# Nanobody variants against a RelE/StbE family toxin

The target was an mRNA interferase toxin of the RelE/StbE family, from a type II toxin-antitoxin system of Methanomicrobiales. The site lay in the N-terminal part of the sequence shown and was mostly helical, mixing charged and aliphatic side chains. The binder was a 120-residue nanobody (VHH). All structures and outcomes here were computed rather than measured, and real binding may differ.

Target sequence: MTKIEIKRDVERYLEKNLSIAEDIIDKIKKCLGEYLFVNINSCNKHELKGNCKGFWRLHVPHDHVVIYVIEGAEPNRYAAVLKIMTEKKYHNWLKSC

Starting nanobody: QVQLVESGGALVQPGGSLRLSCAASGRTSSIDVMRWYRQAPGKEREWVAYIDLTLGSKLYEDSVKGRFTISRDDARNTVYLQMNSLKPEDTAVYYCAASVRSRGRKTTYWGQGTQVTVSS

In silico complex, binder last:
Amino acid sequence: MTKIEIKRDVERYLEKNLSIAEDIIDKIKKCLGEYLFVNINSCNKHELKGNCKGFWRLHVPHDHVVIYVIEGAEPNRYAAVLKIMTEKKYHNWLKSC
Amino acid sequence: QVQLVESGGALVQPGGSLRLSCAASGRTSSIDVMRWYRQAPGKEREWVAYIDLTLGSKLYEDSVKGRFTISRDDARNTVYLQMNSLKPEDTAVYYCAASVRSRGRKTTYWGQGTQVTVSS
Repeated sequence: MTKIEIKRDVERYLEKNLSIAEDIIDKIKKCLGEYLFVNINSCNKHELKGNCKGFWRLHVPHDHVVIYVIEGAEPNRYAAVLKIMTEKKYHNWLKSC
Repeated sequence: QVQLVESGGALVQPGGSLRLSCAASGRTSSIDVMRWYRQAPGKEREWVAYIDLTLGSKLYEDSVKGRFTISRDDARNTVYLQMNSLKPEDTAVYYCAASVRSRGRKTTYWGQGTQVTVSS
């Protein structure tokens, strides 16, 4: 499994939302650990555009989205998960891209 | 195929400290997540602390944050809960739980619990 870094703000959010945290962490481990660079149908991942180019989003359970970047150098690139928000807040956040 | 044994529960005074242990045996290499729960008399079981053994992420319920610390010793297949600044409200049976990942399914194993009593 590829390394994954979870930023402090994301951990704080999960602590305040413990009932959904395990489902979200499971999706992160699958899509960003096991399948970071492989396209699979159950991992809805996209690189963002415009001023947010270089950021990626992954849809996770419970109508949430995580924002991540790819860090490190070959052959040890990995995902750093920077933000988590509801899908509603994600669409509003996208306006600042 | 995973067995969990909690230990370390005791009677302590308010402001005291305890360290609980959860020793895992059996097919421990497949354990993905370890958790602590507690259940006070007449109340529902509630989350206390969570550790993802792959990511190292640690999550805490708000009422224990800053007072309780979850940790692990991989060589001994043991997870600990360090409880500081204990309050009467922390009185409960503490359970550890381990989640084992298998293809398409998670199985959760529970310990028998250890009693923590915080009283003058």

Residues were numbered sequentially along each chain, not by an antibody scheme. Each mutant was made from the baseline, meaning the best design up to that point.

## CDR2 and the helix around target Glu15

The mutant p.Arg35Lys + p.Leu59Asn was expected to reduce affinity. In the starting nanobody, Arg35 of CDR1 formed a salt bridge with target Glu22, and Leu59 of CDR2 rested against target Glu11, Leu14, Glu15 and Leu18. Lysine kept the charge with a shorter reach, while asparagine put a polar amide where a hydrocarbon had been. The mutant could not be placed reliably on the target, and either replacement might have been responsible.

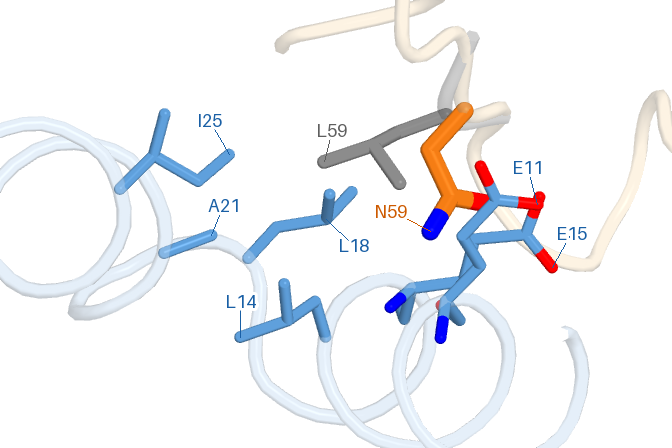
Close-up of p.Leu59Asn laid onto the earlier pose, with the old side chain gray, the new one orange and target residues, including Glu11, Leu14, Glu15 and Leu18, blue. In every panel, a dashed line is a polar contact in that particular model; some don't hold up in repeat predictions, and the text doesn't count them.

Predicted binding was greatly reduced by p.Ser57Asn + p.Leu59Arg. Binder Ser57 had donated a hydrogen bond to target Glu11, beside the patch covered by binder Leu59. No dependable complex emerged. Although arginine might seem suited to the nearby glutamates, it probably fitted poorly against target Leu14, and the larger asparagine may have disturbed the hydrogen bond.

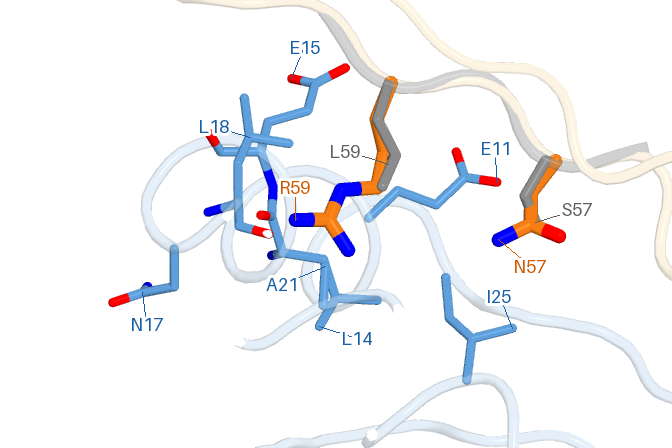
p.Ser57Asn + p.Leu59Arg laid onto the earlier pose, near target Glu11, Leu14, Glu15 and Leu18.

The combination p.Leu55Ile + p.Leu59Gly + p.Arg101Leu was expected to be a much weaker binder. Binder Leu55 had lain against target Ile4 and Lys29, whereas Arg101 in CDR3 had no consistent partner. The new binding mode was uncertain. Removing the side chain at binder position 59 was a plausible cause, though it was not separated from the other replacements.

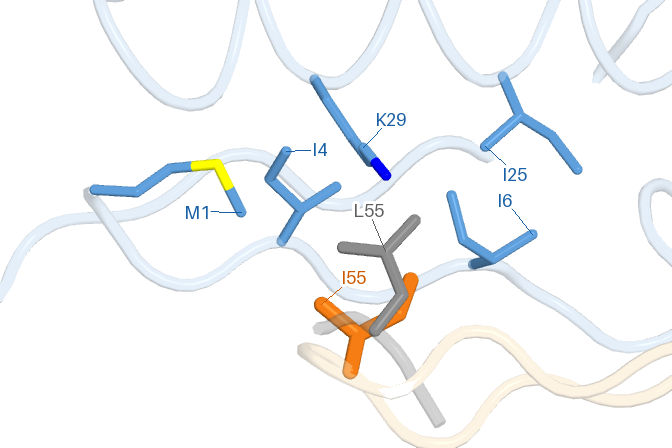
p.Leu55Ile superimposed on the earlier pose, with target Met1, Ile4, Ile6, Ile25 and Lys29.

## The charged face from target Glu22 to Lys29

With p.Lys106Arg, predicted binding was essentially unchanged. Lys106 in CDR3 had formed a salt bridge with target Glu22. Arginine kept that bridge, packed against the same glutamate and also paired with target Asp26. Its broad guanidinium group suited the acidic surface, but the added contacts brought no clear benefit, and the starting design remained the baseline.

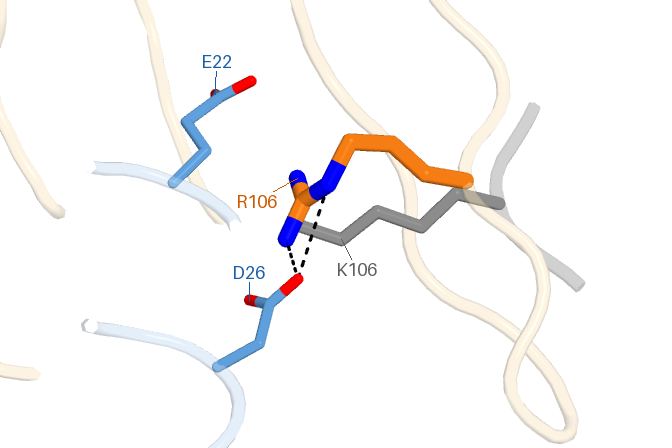
p.Lys106Arg beside target Glu22 and Asp26.

The pair p.Asp52Tyr + p.Lys106Phe was predicted to destabilize the complex severely. Binder Asp52 had been paired with target Lys29, and binder Lys106 with target Glu22. Neutral aromatic rings could sustain neither salt bridge, and no convincing bound arrangement was found. Lost charge complementarity was a likely explanation, perhaps compounded by bulk.

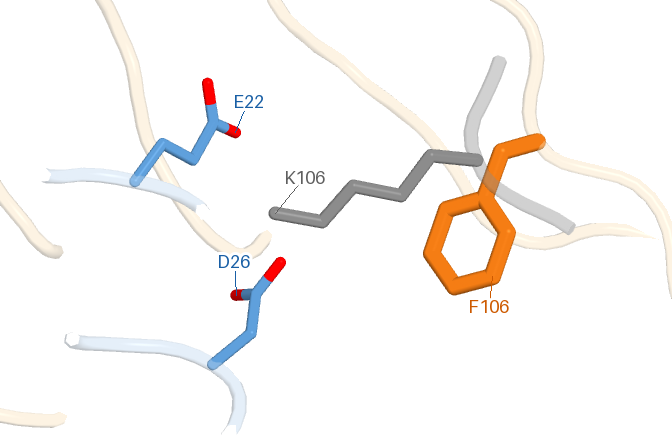
p.Lys106Phe laid onto the earlier pose, beside target Glu22 and Asp26.

Introducing p.Tyr50Arg + p.Ser99Lys was expected to hurt considerably. The ring of binder Tyr50 had covered target Glu22 and Ile25, while binder Ser99 only grazed that glutamate. The mutant's contacts could not be assigned with confidence. Extra positive charge did not appear to be sufficient here, possibly because aromatic packing was lost or the long side chains crowded the site.

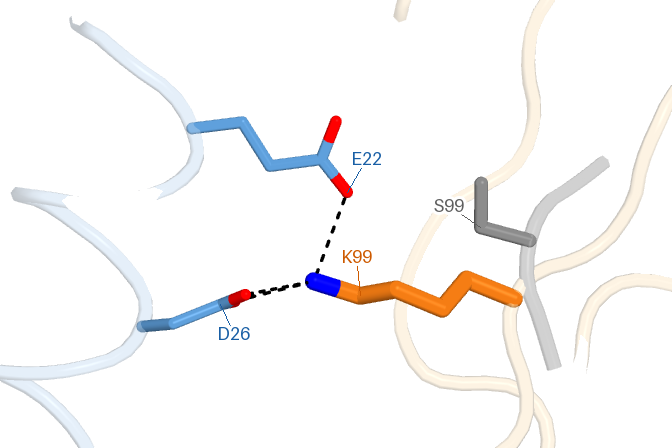
p.Ser99Lys with target Glu22 and Asp26.

The mutant p.Val33Ser + p.Lys106Arg was expected to enhance affinity, and it became the baseline. Binder Val33 had made only marginal contact with target Glu22, whereas serine formed a hydrogen bond to it. Binder Arg106 lay against that glutamate and formed salt bridges with target Glu22, Asp23 and Asp26. Elsewhere, binder Thr54 gained contact with target Lys29, binder Leu59 lost contact with target Leu18, and binder Lys65 came near the like charge of target Arg8. Since the arginine alone had been neutral, the gain probably depended on the serine, by itself or together with the arginine.

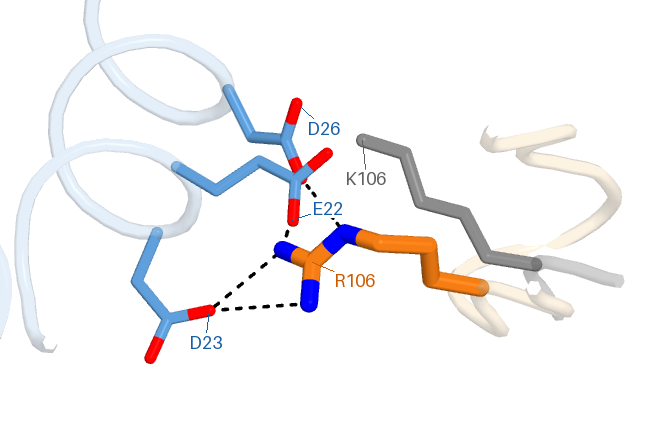
p.Lys106Arg with target Glu22, Asp23 and Asp26.

## CDR2 packing and the acidic patch

Against this baseline, p.Thr54Ile + p.Leu59Asn + p.Ser99Arg sharply reduced predicted binding. Binder Thr54 had touched target Met1 and Lys29, and binder Leu59 had covered target Glu11, Leu14 and Glu15. Binder Ser99 was by then hydrogen-bonded to target Glu22. No trustworthy pose was obtained, but a large arginine in place of that small donor and a polar group on the leucine's patch were both plausible liabilities.

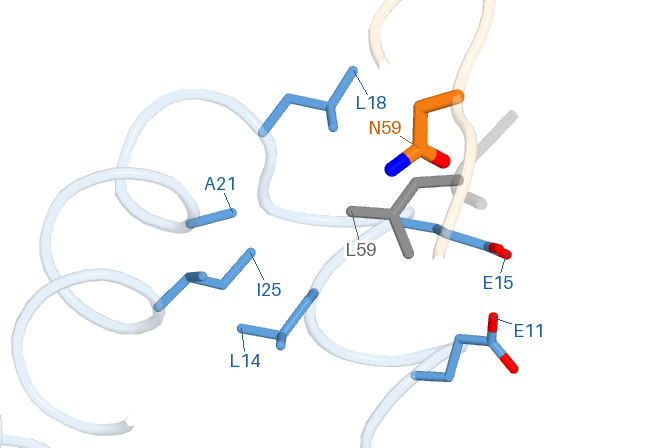
p.Leu59Asn among target Glu11, Leu14, Glu15 and Leu18.

On its own, p.Arg106Tyr was expected to reduce affinity greatly. The binder's arginine had bridged target Glu22, Asp23 and Asp26, and with tyrosine the nanobody had no well-defined placement. A phenol can donate a hydrogen bond but cannot offset clustered carboxylates. Together with the similar showing of lysine and arginine, this suggested a need for positive charge at this position.

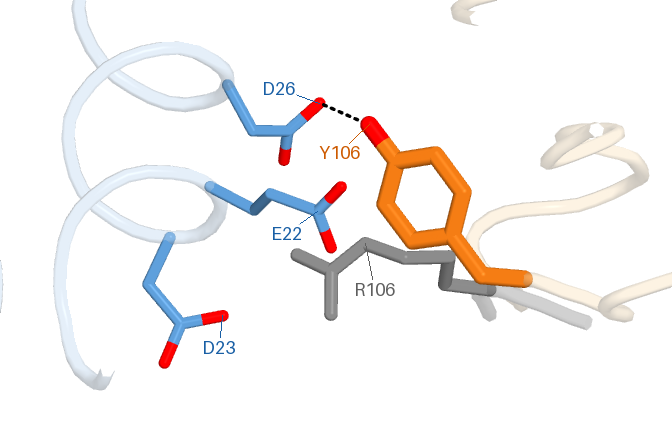
p.Arg106Tyr beside target Glu22, Asp23 and Asp26.

The mutant p.Asp32Glu + p.Leu59Thr + p.Arg101Lys was predicted to be a far weaker binder. In the baseline, binder Asp32 paired with target Lys29 but sat near the like charges of target Glu22 and Asp26, and binder Arg101 formed a salt bridge with that aspartate. The new geometry was unresolved. Glutamate retained the potentially repulsive charge, and threonine offered less nonpolar surface than leucine, but their effects could not be told apart from the lysine's.

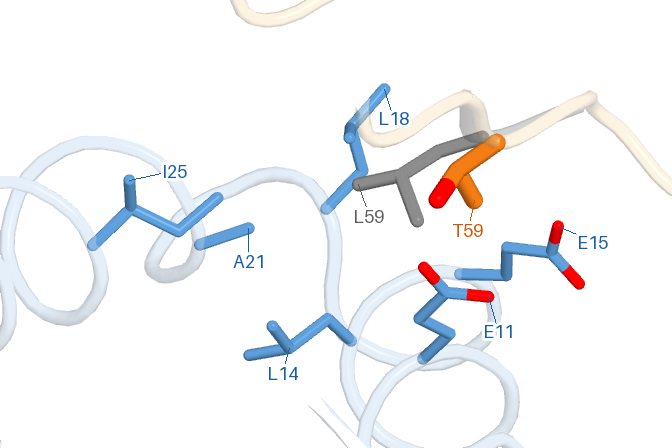
p.Leu59Thr superimposed on the earlier pose, near target Glu11, Leu14, Glu15 and Leu18.

Combining p.Arg35His + p.Leu55Asp + p.Leu59Phe was predicted to destabilize the complex strongly. Without a reliable pose, only the old contacts offered clues. A short, mostly neutral histidine was unlikely to keep the salt bridge to target Glu22. Aspartate brought a charge to where leucine had met target Ile4, and phenylalanine may have been too bulky beside target Leu14.

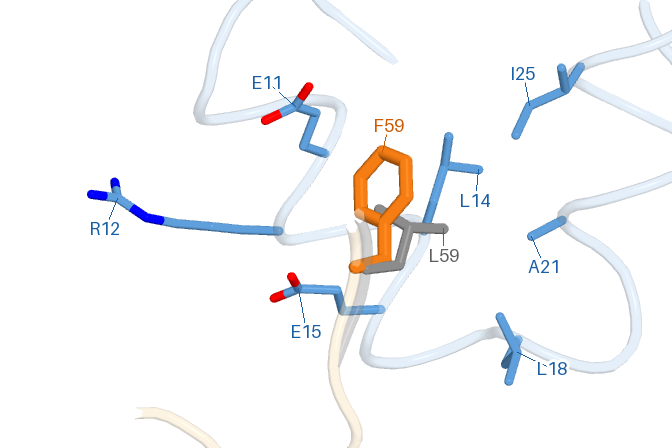
p.Leu59Phe laid onto the earlier pose, with target Glu11, Arg12, Leu14, Glu15 and Leu18.

## The surface around target Leu14 and Ile25

The replacement p.Ser57Leu improved predicted binding and was carried forward. In the baseline, binder Ser57 only brushed target Ile6 and Glu11, without the hydrogen bond seen in the starting design. Leucine packed against target Glu11 and Ile25. The larger aliphatic side chain probably filled space that serine had left open, extending the nonpolar surface of binder Leu55 and Leu59.

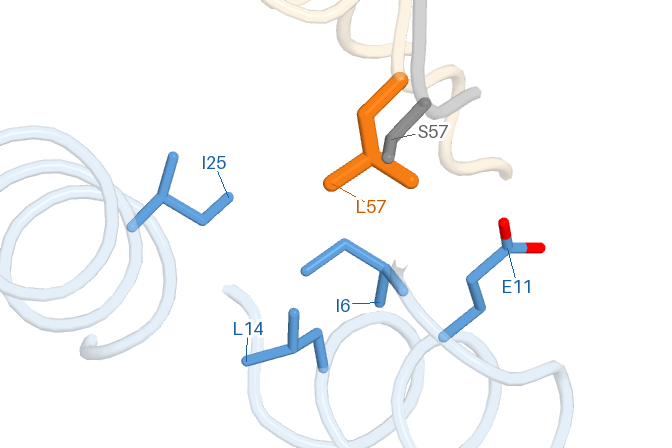
p.Ser57Leu among target Ile6, Glu11, Leu14 and Ile25.

The set p.Ser33Glu + p.Leu55Val + p.Leu59Gly was expected to hurt badly. It exchanged the serine hydrogen-bonded to target Glu22 for a like charge, shortened the side chain facing target Ile4 and Lys29, and removed the one covering target Leu14. Any of these could have contributed, and the mutant's position on the target remained uncertain.

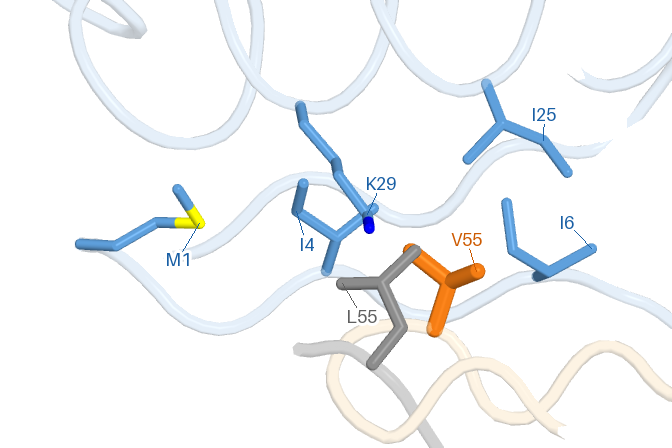
p.Leu55Val with target Met1, Ile4, Ile6, Ile25 and Lys29.

Made alone, p.Leu59Asn greatly reduced predicted binding. The binder's leucine had rested on target Glu11, Leu14 and Glu15, and asparagine yielded no credible complex. This isolated a replacement previously seen only in combinations. Because the two side chains are similar in size, the loss pointed to polarity: an amide is costly to bury against a leucine and the methylene groups of glutamates.

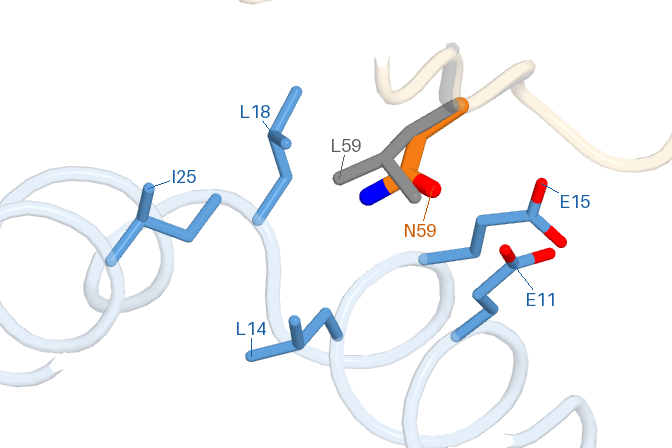
p.Leu59Asn laid onto the earlier pose, near target Glu11, Leu14, Glu15, Leu18 and Ile25.

With p.Leu59His, the nanobody was expected to be a much weaker binder. The same packing against target Glu11, Leu14 and Glu15 was at stake, and the new contacts could not be established. A flat, polar imidazole seemed a poor substitute for a branched hydrocarbon, despite the acids nearby.

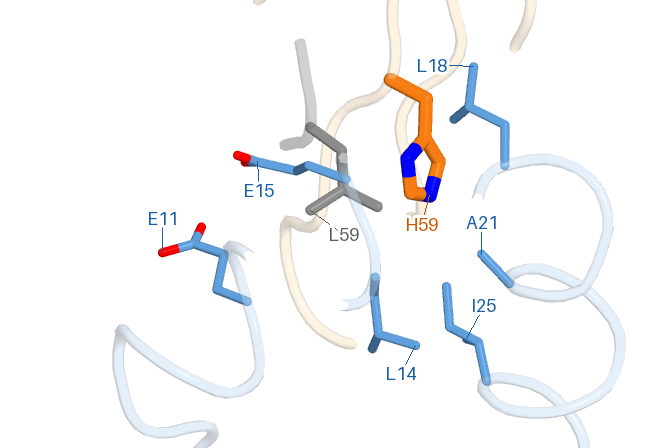
p.Leu59His among target Glu11, Leu14, Glu15 and Leu18.

## The loops over target Asp26 and Lys29

The mutant p.Asp32Ser + p.Met34Ile + p.Arg101Lys was predicted to stabilize the complex, and all three replacements entered the baseline. Binder Asp32 had sat close to target Asp26, whereas the neutral serine made only glancing contact with target Glu22 and Lys29. Binder Arg101 had scarcely reached target Asp26 in the preceding baseline, while lysine packed against it and formed a salt bridge. Binder residue 34 had no persistent target contact before or after. Relief of repulsion and better charge pairing were both reasonable explanations, but none of the replacements was tested alone.

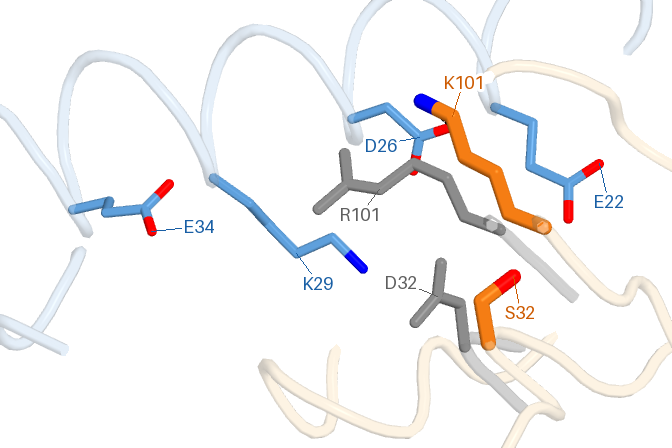
p.Asp32Ser + p.Arg101Lys with target Glu22, Asp26, Lys29 and Glu34.

The combination p.Ser33Thr + p.Asp52Ser + p.Leu55Pro was expected to reduce affinity greatly and was not kept. Binder Thr33 preserved the hydrogen bond to target Glu22 and added packing. Binder Ser52, however, lost the aspartate's salt bridge and packing with target Lys29 and merely skimmed target Ile25. Binder Pro55 still met target Ile4 but no longer reached the lysine. Elsewhere, binder Leu57 gained contact with target Ile6, and binder Lys65 approached the like charge of target Arg12. The looser hold on target Lys29 was the likeliest cause, although proline may also have strained the loop.

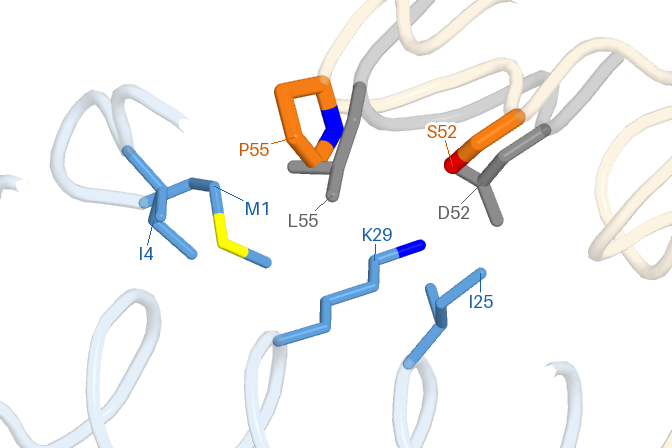
p.Asp52Ser + p.Leu55Pro with target Met1, Ile4, Ile25 and Lys29.

## The whole interface

The best design overall carried p.Asp32Ser + p.Val33Ser + p.Met34Ile + p.Ser57Leu + p.Arg101Lys + p.Lys106Arg. It was expected to be a far stronger binder than the start, and its interface was predicted with confidence.

Final nanobody: QVQLVESGGALVQPGGSLRLSCAASGRTSSISSIRWYRQAPGKEREWVAYIDLTLGLKLYEDSVKGRFTISRDDARNTVYLQMNSLKPEDTAVYYCAASVKSRGRRTTYWGQGTQVTVSS

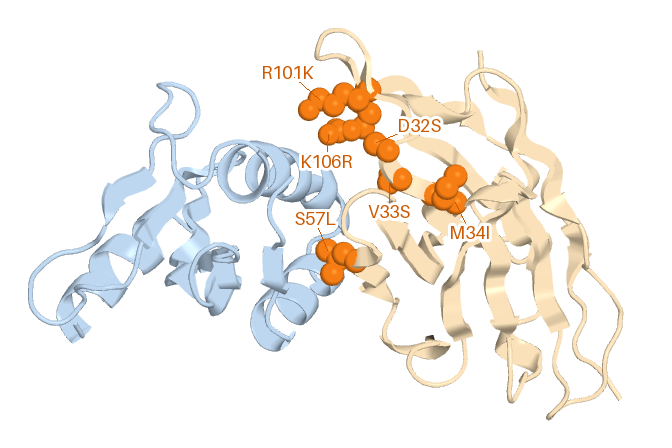
The whole final complex, with the target pale blue, the binder pale orange and the side chains that differ from the start as orange spheres.

On the target's acidic patch, the predictions favored well-placed cations alongside small hydrogen-bond donors. Binder Arg35, Ser33 and Ser99 converged on target Glu22, binder Lys101 paired with target Asp26, and binder Arg106 spanned both acids and target Asp23. Binder Asp52 supplied the opposite charge for target Lys29.

Beside this patch, the predictions favored nonpolar packing from CDR2: binder Leu55 on target Ile4 and Lys29, binder Leu57 on target Glu11 and Ile25, binder Leu59 around target Leu14, and the ring of binder Tyr50 over target Glu22 and Ile25. The framework completed the site, with binder Trp47 against target Glu15 and Leu18, a backbone hydrogen bond from binder Tyr60 to target Glu15, and salt bridges from binder Asp62 and Lys65 to target Lys16 and Glu15, respectively.

The clearest changes to avoid were a polar side chain at binder position 59 and loss of the positive charge at 106. Every mutant lacking binder Leu59 was predicted to bind more weakly. On the less direct evidence of combined replacements, the predictions also disfavored long cations at binder position 99, an acid at 33, and giving up the binder's Arg35, Tyr50, Asp52 or Leu55.